Interviewer: The surface this minibinder covers on its target, a bacterial Mut7-C RNAse domain-containing protein, is one face of a helix, together with the loop and strand leading into it.

The target sequence is: MRLISNLKFIVDNNVGKLAKWLRIMGYDTLFFNGSDDSGMIAIALAEDRVILTRDTQIIKRRVVTRGQLKAILIQSDEPERQMRQVIDSLNLDWQFKSFTICLECNQPLVERSKQQVKDLVPPYVFKTQSQYMECPACHRIYWRGTHWQAMTKKLGKFTKS

The starting binder is: MSPLEVLLEVINKEIVKEVVENPKAAERFLKILQERFGEEGYEVRELKNKLYALGVRVYRISDGSTAMDLVIHPSRKVFVFLSDGELKLLELN

Predicted complex (target, then binder):
Amino acid sequence: MRLISNLKFIVDNNVGKLAKWLRIMGYDTLFFNGSDDSGMIAIALAEDRVILTRDTQIIKRRVVTRGQLKAILIQSDEPERQMRQVIDSLNLDWQFKSFTICLECNQPLVERSKQQVKDLVPPYVFKTQSQYMECPACHRIYWRGTHWQAMTKKLGKFTKS
Amino acid sequence: MSPLEVLLEVINKEIVKEVVENPKAAERFLKILQERFGEEGYEVRELKNKLYALGVRVYRISDGSTAMDLVIHPSRKVFVFLSDGELKLLELN
């Protein structure tokens, strides 16, 4: 059974740029920065996360080889090729739930009304945008302006060879 | 005694709950681990990583040649990674 909408990830620091791109697509993605494989594996098991790593030692662990935990060995150090591999391997929808996860904090975003952001965004953004999201942890405000459109356009190109 | 048998002498559901909820209880638990495993010739270290900001605690118990890792997740699930590569989810009382 494939549950594309419920996939969660944990990424190693050797593929850390993947975290931001997966969050842009709307996938809950934890960033692991450390040498402690046991902690990363325990979190992946406890929270049903797919491990993305370039570390072959993780792939060789019995919990992975016996199929209790899914881990993907990322072949390239180029972010574009990394994302293509992940998307193809898991049949991800790169347009899944974009605009729903904080790119910095991995927190679900909260919708804000135009009135709530009136003095918190540049005037030209306020005039031209109607949908705003805020991270409840870091308070960064997101909107689907030209910067966001450029990122999602680039993300669409990662699915092409 | 095996490191797992020693661990089971000092860990239970209530201790795990306290470790998850209270940093001072976690400090006391580390000292208990260090004292009890020290009697058996093991060093115990808490491994710092960015995942501990998510409430995950990792203890490495080692005699210098082999190691066992104890992991306490904030959901109160407890994992043990044995030196032979075996993983156990502990069932605690």

How do they meet?

Designer: Every structure and every effect on binding here is a computed prediction, not a measurement. The binder lays a sheet across the target helix, covering Ser38, Ile41, Ala42, Ile43, Leu45 and Ala46. A binder loop reaches the target's Phe32 and Asp36, and the target's Glu47 and Arg62 offer further polar contacts.

Interviewer: The first step puts alanine in place of the binder's Val56. What happens?

Designer: A large predicted loss. Valine sits on the second strand against the target's Ile43, and with alanine the binder has no reliable placement. The smaller side chain may leave a gap or support the strand less well. The starting binder remains the working design.

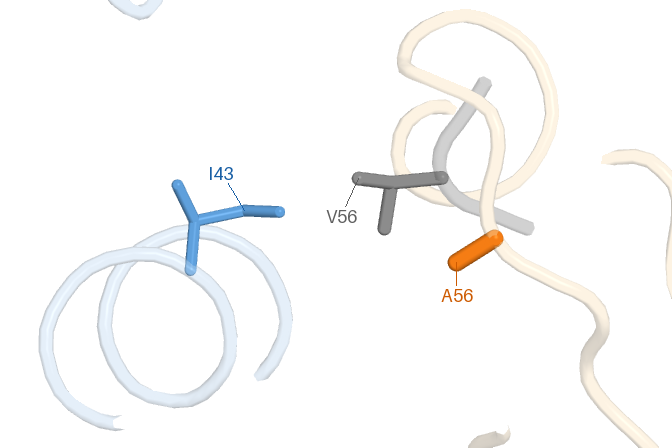
Alanine in place of Val56 near target Ile43, with the old side chain gray, the new one orange and the target blue. Here and below, any dashes link polar atoms that lie close in one sampled model; the discussion ignores those that don't recur across predictions.

Interviewer: What about isoleucine in place of Lys50, with alanine in place of Glu86?

Designer: The pair brings a large predicted loss and is dropped. The loop lysine touches the target's Asn33, while the glutamate, on the fifth strand, forms a salt bridge with its Arg62. The variant's position is uncertain, and neither change can be blamed alone.

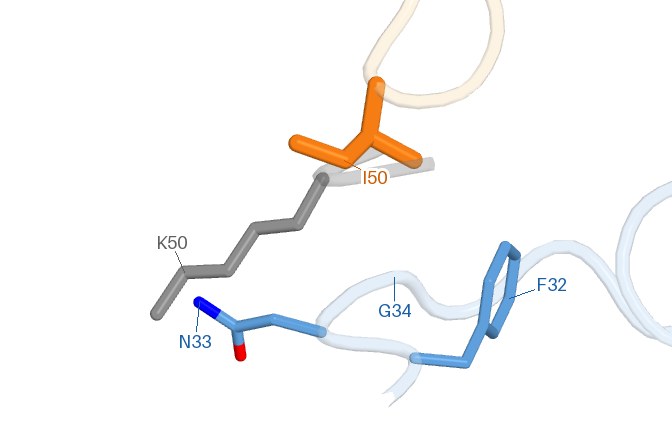
Isoleucine in place of Lys50, beside target Phe32, Asn33 and Gly34.

Interviewer: And serine in place of His73?

Designer: The predicted loss is large, so histidine stays. From the third strand it lies against the target's Ile43, Ala46 and Glu47, and hydrogen-bonds to that glutamate. Serine is probably too short to cover this patch, and no dependable complex emerges.

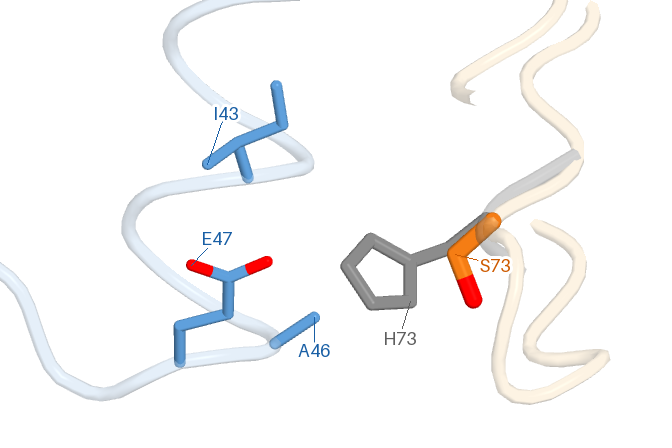
Serine in place of His73, overlaid on the earlier pose with target Ile43, Ala46 and Glu47.

Interviewer: How does asparagine in place of Val58 fare, alongside histidine in place of Phe81?

Designer: It gives a large predicted loss, and neither is kept. Val58 meets the target's Asp36, and Phe81, on the fourth strand, covers its Ser38, Ile41 and Ala42. Making both more polar may weaken the packing, but the docking is unresolved and their effects cannot be separated.

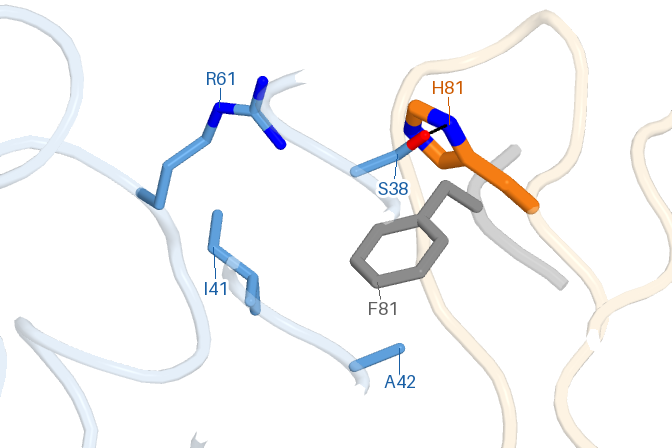
Histidine in place of Phe81, with target Ser38, Ile41, Ala42 and Arg61.

Interviewer: What does leucine in place of His73 do?

Designer: Predicted binding is about level, so the working design keeps histidine. Leucine rests on the target's Ala42 and Ile43 and gives up the hydrogen bond to Glu47, while the binder's Leu51 slips off Ile43. Set beside serine, this suggests that enough bulk matters more here than the hydrogen bond.

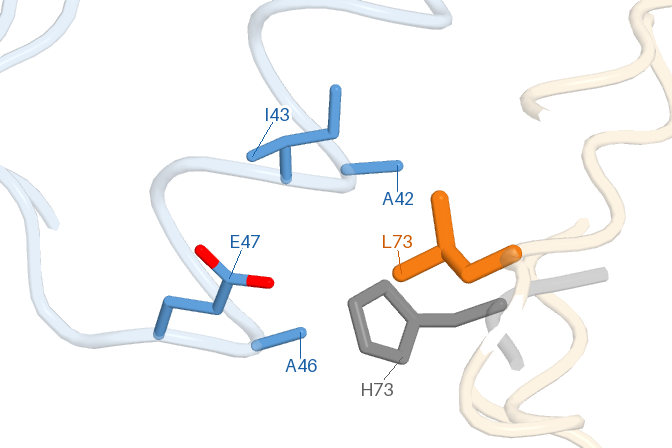
Leucine in place of His73, with target Ala42, Ile43, Ala46 and Glu47.

Interviewer: And arginine in place of Val58?

Designer: A large predicted loss rules it out. Since this second-strand valine touches the target's Asp36, a positive charge might seem suitable, yet the binder no longer settles in a clear position. Perhaps the long, charged side chain cannot fit where the compact valine does.

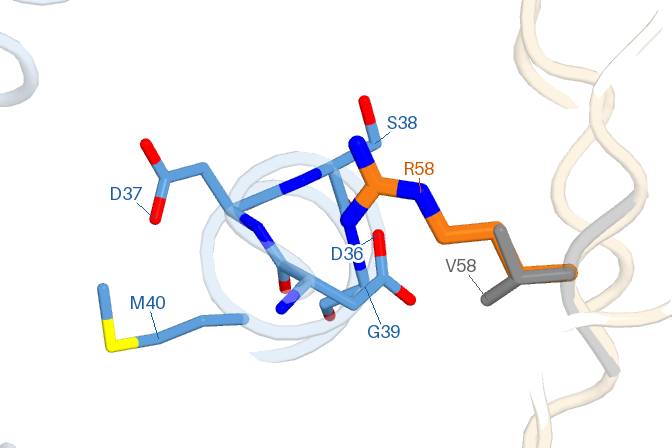
Arginine in place of Val58, overlaid on the earlier pose with target Asp36 through Met40.

Interviewer: Next comes valine in place of Leu51.

Designer: That is a large predicted gain, and it becomes the working design. This loop residue still touches the target's Phe32 and Ile43 but trades Gly39 for Leu30. The binder's Tyr52 now covers Gly39 and hydrogen-bonds to target Asp36, and its Asn49 bonds to the backbone of target Asn33. Binder Val56 and Val58 lose their contacts, and binder Asp69 is no longer near the like charge of Asp36. The benefit may come from this wider rearrangement.

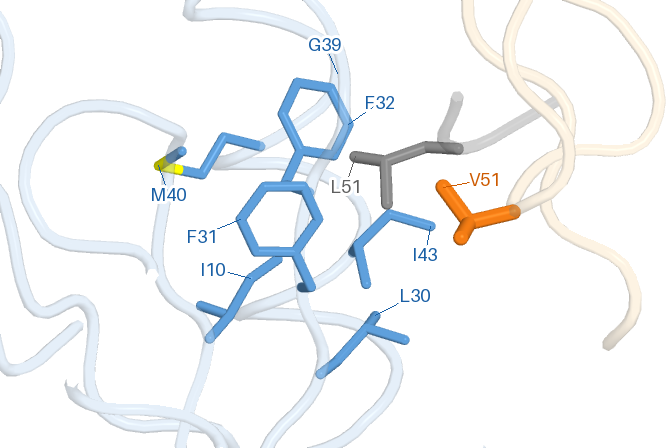
Valine in place of Leu51, among target residues including Leu30, Phe32, Gly39 and Ile43.

Interviewer: What follows from leucine in place of Asp69, plus methionine in place of Val71?

Designer: A large predicted loss, so both are discarded. On the third strand, Asp69 hydrogen-bonds to the target's Ser38 and Val71 sits on its Ala42. Leucine cannot make that bond, and methionine may crowd the helix. Either could explain why the variant has no trustworthy fit.

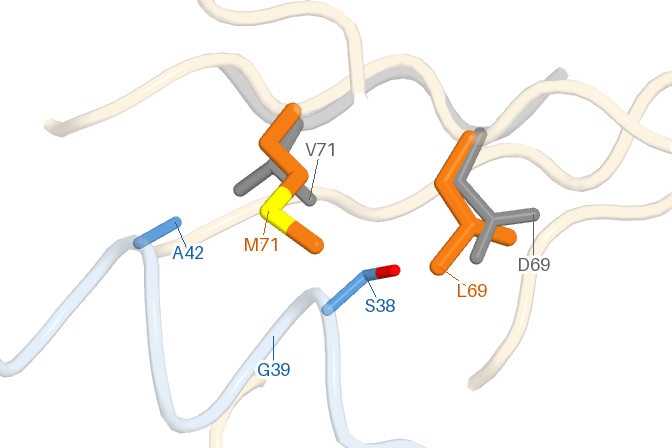
Leucine in place of Asp69 and methionine in place of Val71, overlaid on the earlier pose with target Ser38, Gly39 and Ala42.

Interviewer: How about isoleucine in place of Phe79?

Designer: The design takes a large predicted loss, and phenylalanine stays. Its ring, on the fourth strand, spans the target's Ala42, Leu45 and Ala46. Isoleucine leaves the placement in doubt. Although also hydrophobic, it probably lacks the breadth to cover that shallow surface.

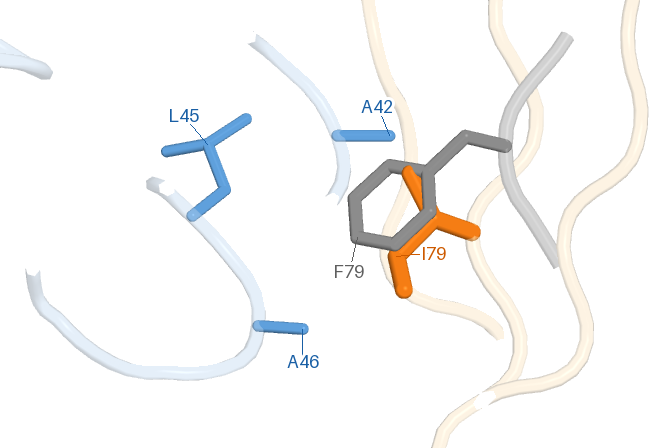
Isoleucine in place of Phe79, facing target Ala42, Leu45 and Ala46.

Interviewer: And isoleucine in place of Leu47?

Designer: The prediction is essentially unchanged, and leucine is retained. It leans from a loop onto the target's Asp36, which isoleucine only grazes. That contact seems to contribute little.

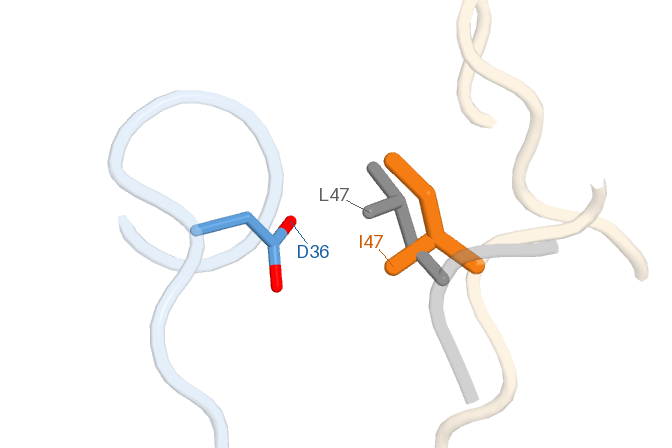
Isoleucine in place of Leu47, next to target Asp36.

Interviewer: This step has glutamate in place of Ile15 and leucine in place of Val51. What is the result?

Designer: A predicted gain, and both enter the working design. Leucine touches the same target residues as valine, Leu30, Phe32 and Ile43, and the binder's Val71 picks up target Ser38. Position 15, in the binder's second helix, makes no lasting contact with the target before or after. The contacts do not readily explain the gain.

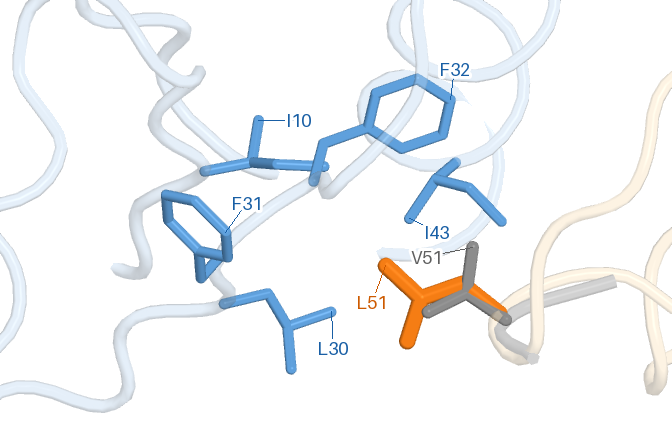
Leucine in place of Val51, among target residues including Leu30, Phe32 and Ile43.

Interviewer: What about valine in place of Leu47, together with isoleucine in place of Phe79?

Designer: Together they produce a large predicted loss and are set aside. Valine hardly reaches the target's Asp36, and isoleucine holds its Ala42 but lets go of Leu45 and Ala46. The binder's Asn49, Val71 and His73 also shed contacts. A new salt bridge from binder Arg57 to Asp36 and a hydrogen bond from binder Lys77 to the Ala46 backbone do not compensate. The missing ring is the likelier cause, given the earlier loss from that change alone.

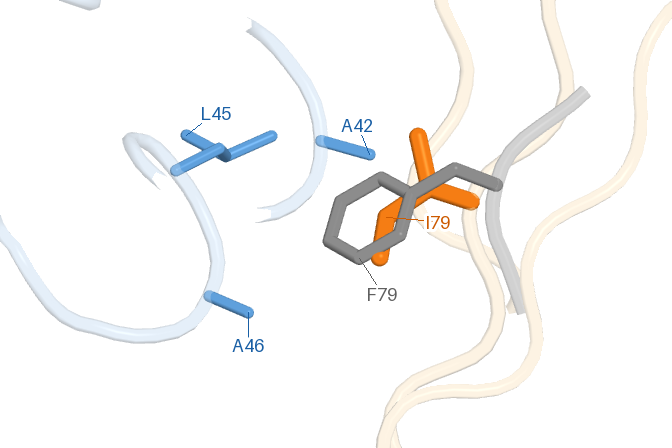
Isoleucine in place of Phe79, with target Ala42, Leu45 and Ala46.

Interviewer: And phenylalanine in place of Asp69?

Designer: The predicted loss is large, so aspartate remains. The ring cannot replace its hydrogen bond to the target's Ser38 and may be too bulky there. No well-defined complex is available to distinguish those explanations.

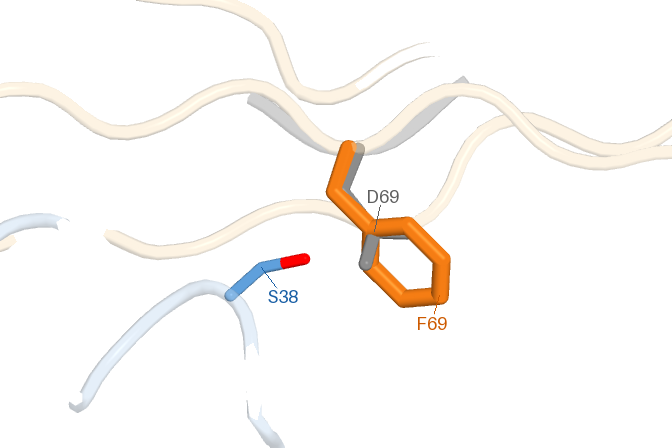
Phenylalanine in place of Asp69, overlaid on the earlier pose with target Ser38.

Interviewer: What comes of phenylalanine in place of Asn49, with lysine in place of His73?

Designer: A large predicted loss, and neither goes forward. Asn49 touches the target's Phe32 and bonds to its Asn33 backbone, a bond a phenylalanine side chain cannot form. Lysine could in principle pair with target Glu47, but may pack less well than histidine. With the binder's orientation unclear, both remain suspects.

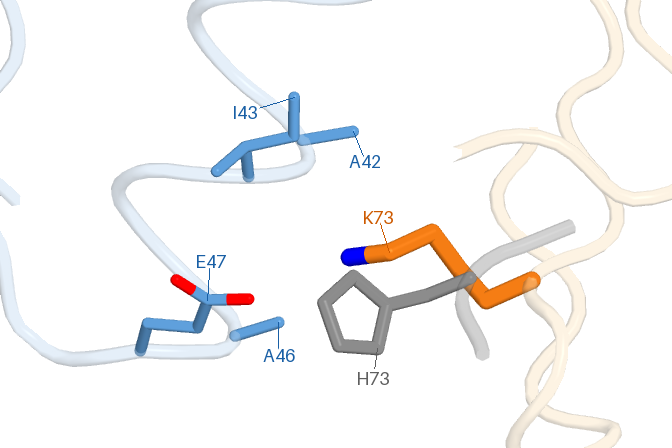
Lysine in place of His73, near target Ala42, Ile43, Ala46 and Glu47.

Interviewer: Then isoleucine in place of His73, and tyrosine in place of Glu86?

Designer: This pair shows a large predicted loss and is not adopted. Histidine's bond to target Glu47 is removed, Glu86 only brushes target Arg62 beforehand, and the variant cannot be placed reliably. Since leucine is tolerated at position 73 in the starting binder, isoleucine's branching or the tyrosine may matter more than the lost bond.

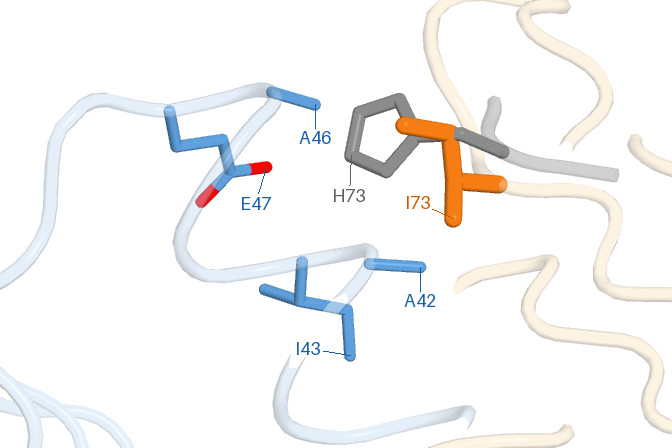
Isoleucine in place of His73, near target Ala42, Ile43, Ala46 and Glu47.

Interviewer: And tyrosine in place of Phe81, with lysine in place of Glu86?

Designer: The outcome is a large predicted loss, leaving the working design as it is. Tyrosine keeps the target's Ser38 and Ile41 but loses Ala42, while lysine, like glutamate, scarcely meets its Arg62. The binder's Asp84 loses a backbone hydrogen bond to Arg62, and its Asn49 and Val71 come away from target Phe32 and Ser38, respectively. The added hydroxyl or the positive charge near arginine could be responsible.

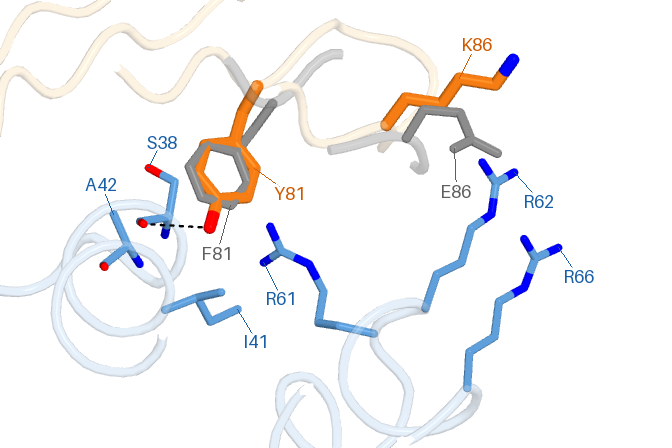
Tyrosine in place of Phe81 and lysine in place of Glu86, with target residues including Ser38, Ile41, Ala42 and Arg62.

Interviewer: Which design comes out best overall?

Designer: The one with Glu15 and the restored Leu51: MSPLEVLLEVINKEEVKEVVENPKAAERFLKILQERFGEEGYEVRELKNKLYALGVRVYRISDGSTAMDLVIHPSRKVFVFLSDGELKLLELN

It shows a large predicted gain over the start, with a confidently modelled interface. The only net change is glutamate in place of Ile15, so that comparison isolates a residue with no steady target contact. Its effect is presumably indirect, perhaps through the binder's fold.

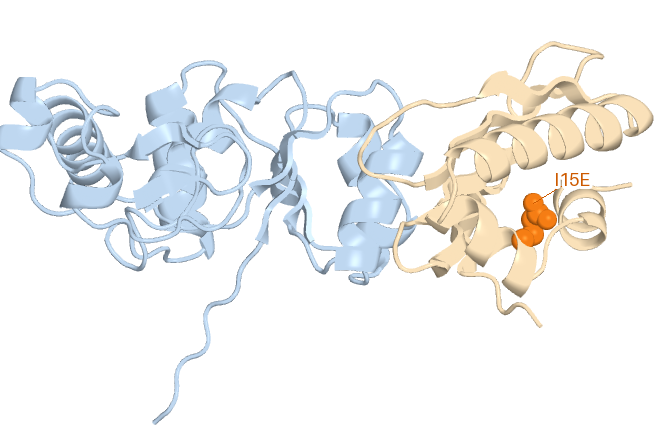
The final complex, with the target pale blue, the binder pale orange and glutamate in place of Ile15 as orange spheres.

Interviewer: So what does this target want from a binder?

Designer: The predictions favor broad hydrophobic cover over the target helix, supplied by the binder's Phe79 and Phe81, with Val71 beside them. Binder position 73 appears to need a side chain with some bulk, such as histidine or leucine, and position 69 a small polar partner for target Ser38. In the binder's loop, the favored designs set leucine or valine at position 51 against target Leu30, Phe32 and Ile43, while Tyr52 bonds to target Asp36 and Asn49 to the target's Asn33 backbone.

The predictions disfavor shrinking binder His73 to serine, trading the Phe79 ring for isoleucine, or putting phenylalanine at 69. In the starting arrangement, they also disfavor alanine at 56 and arginine at 58. Evidence against changes at binder positions 49, 50, 71, 81 and 86 is less direct, because those appear only in pairs.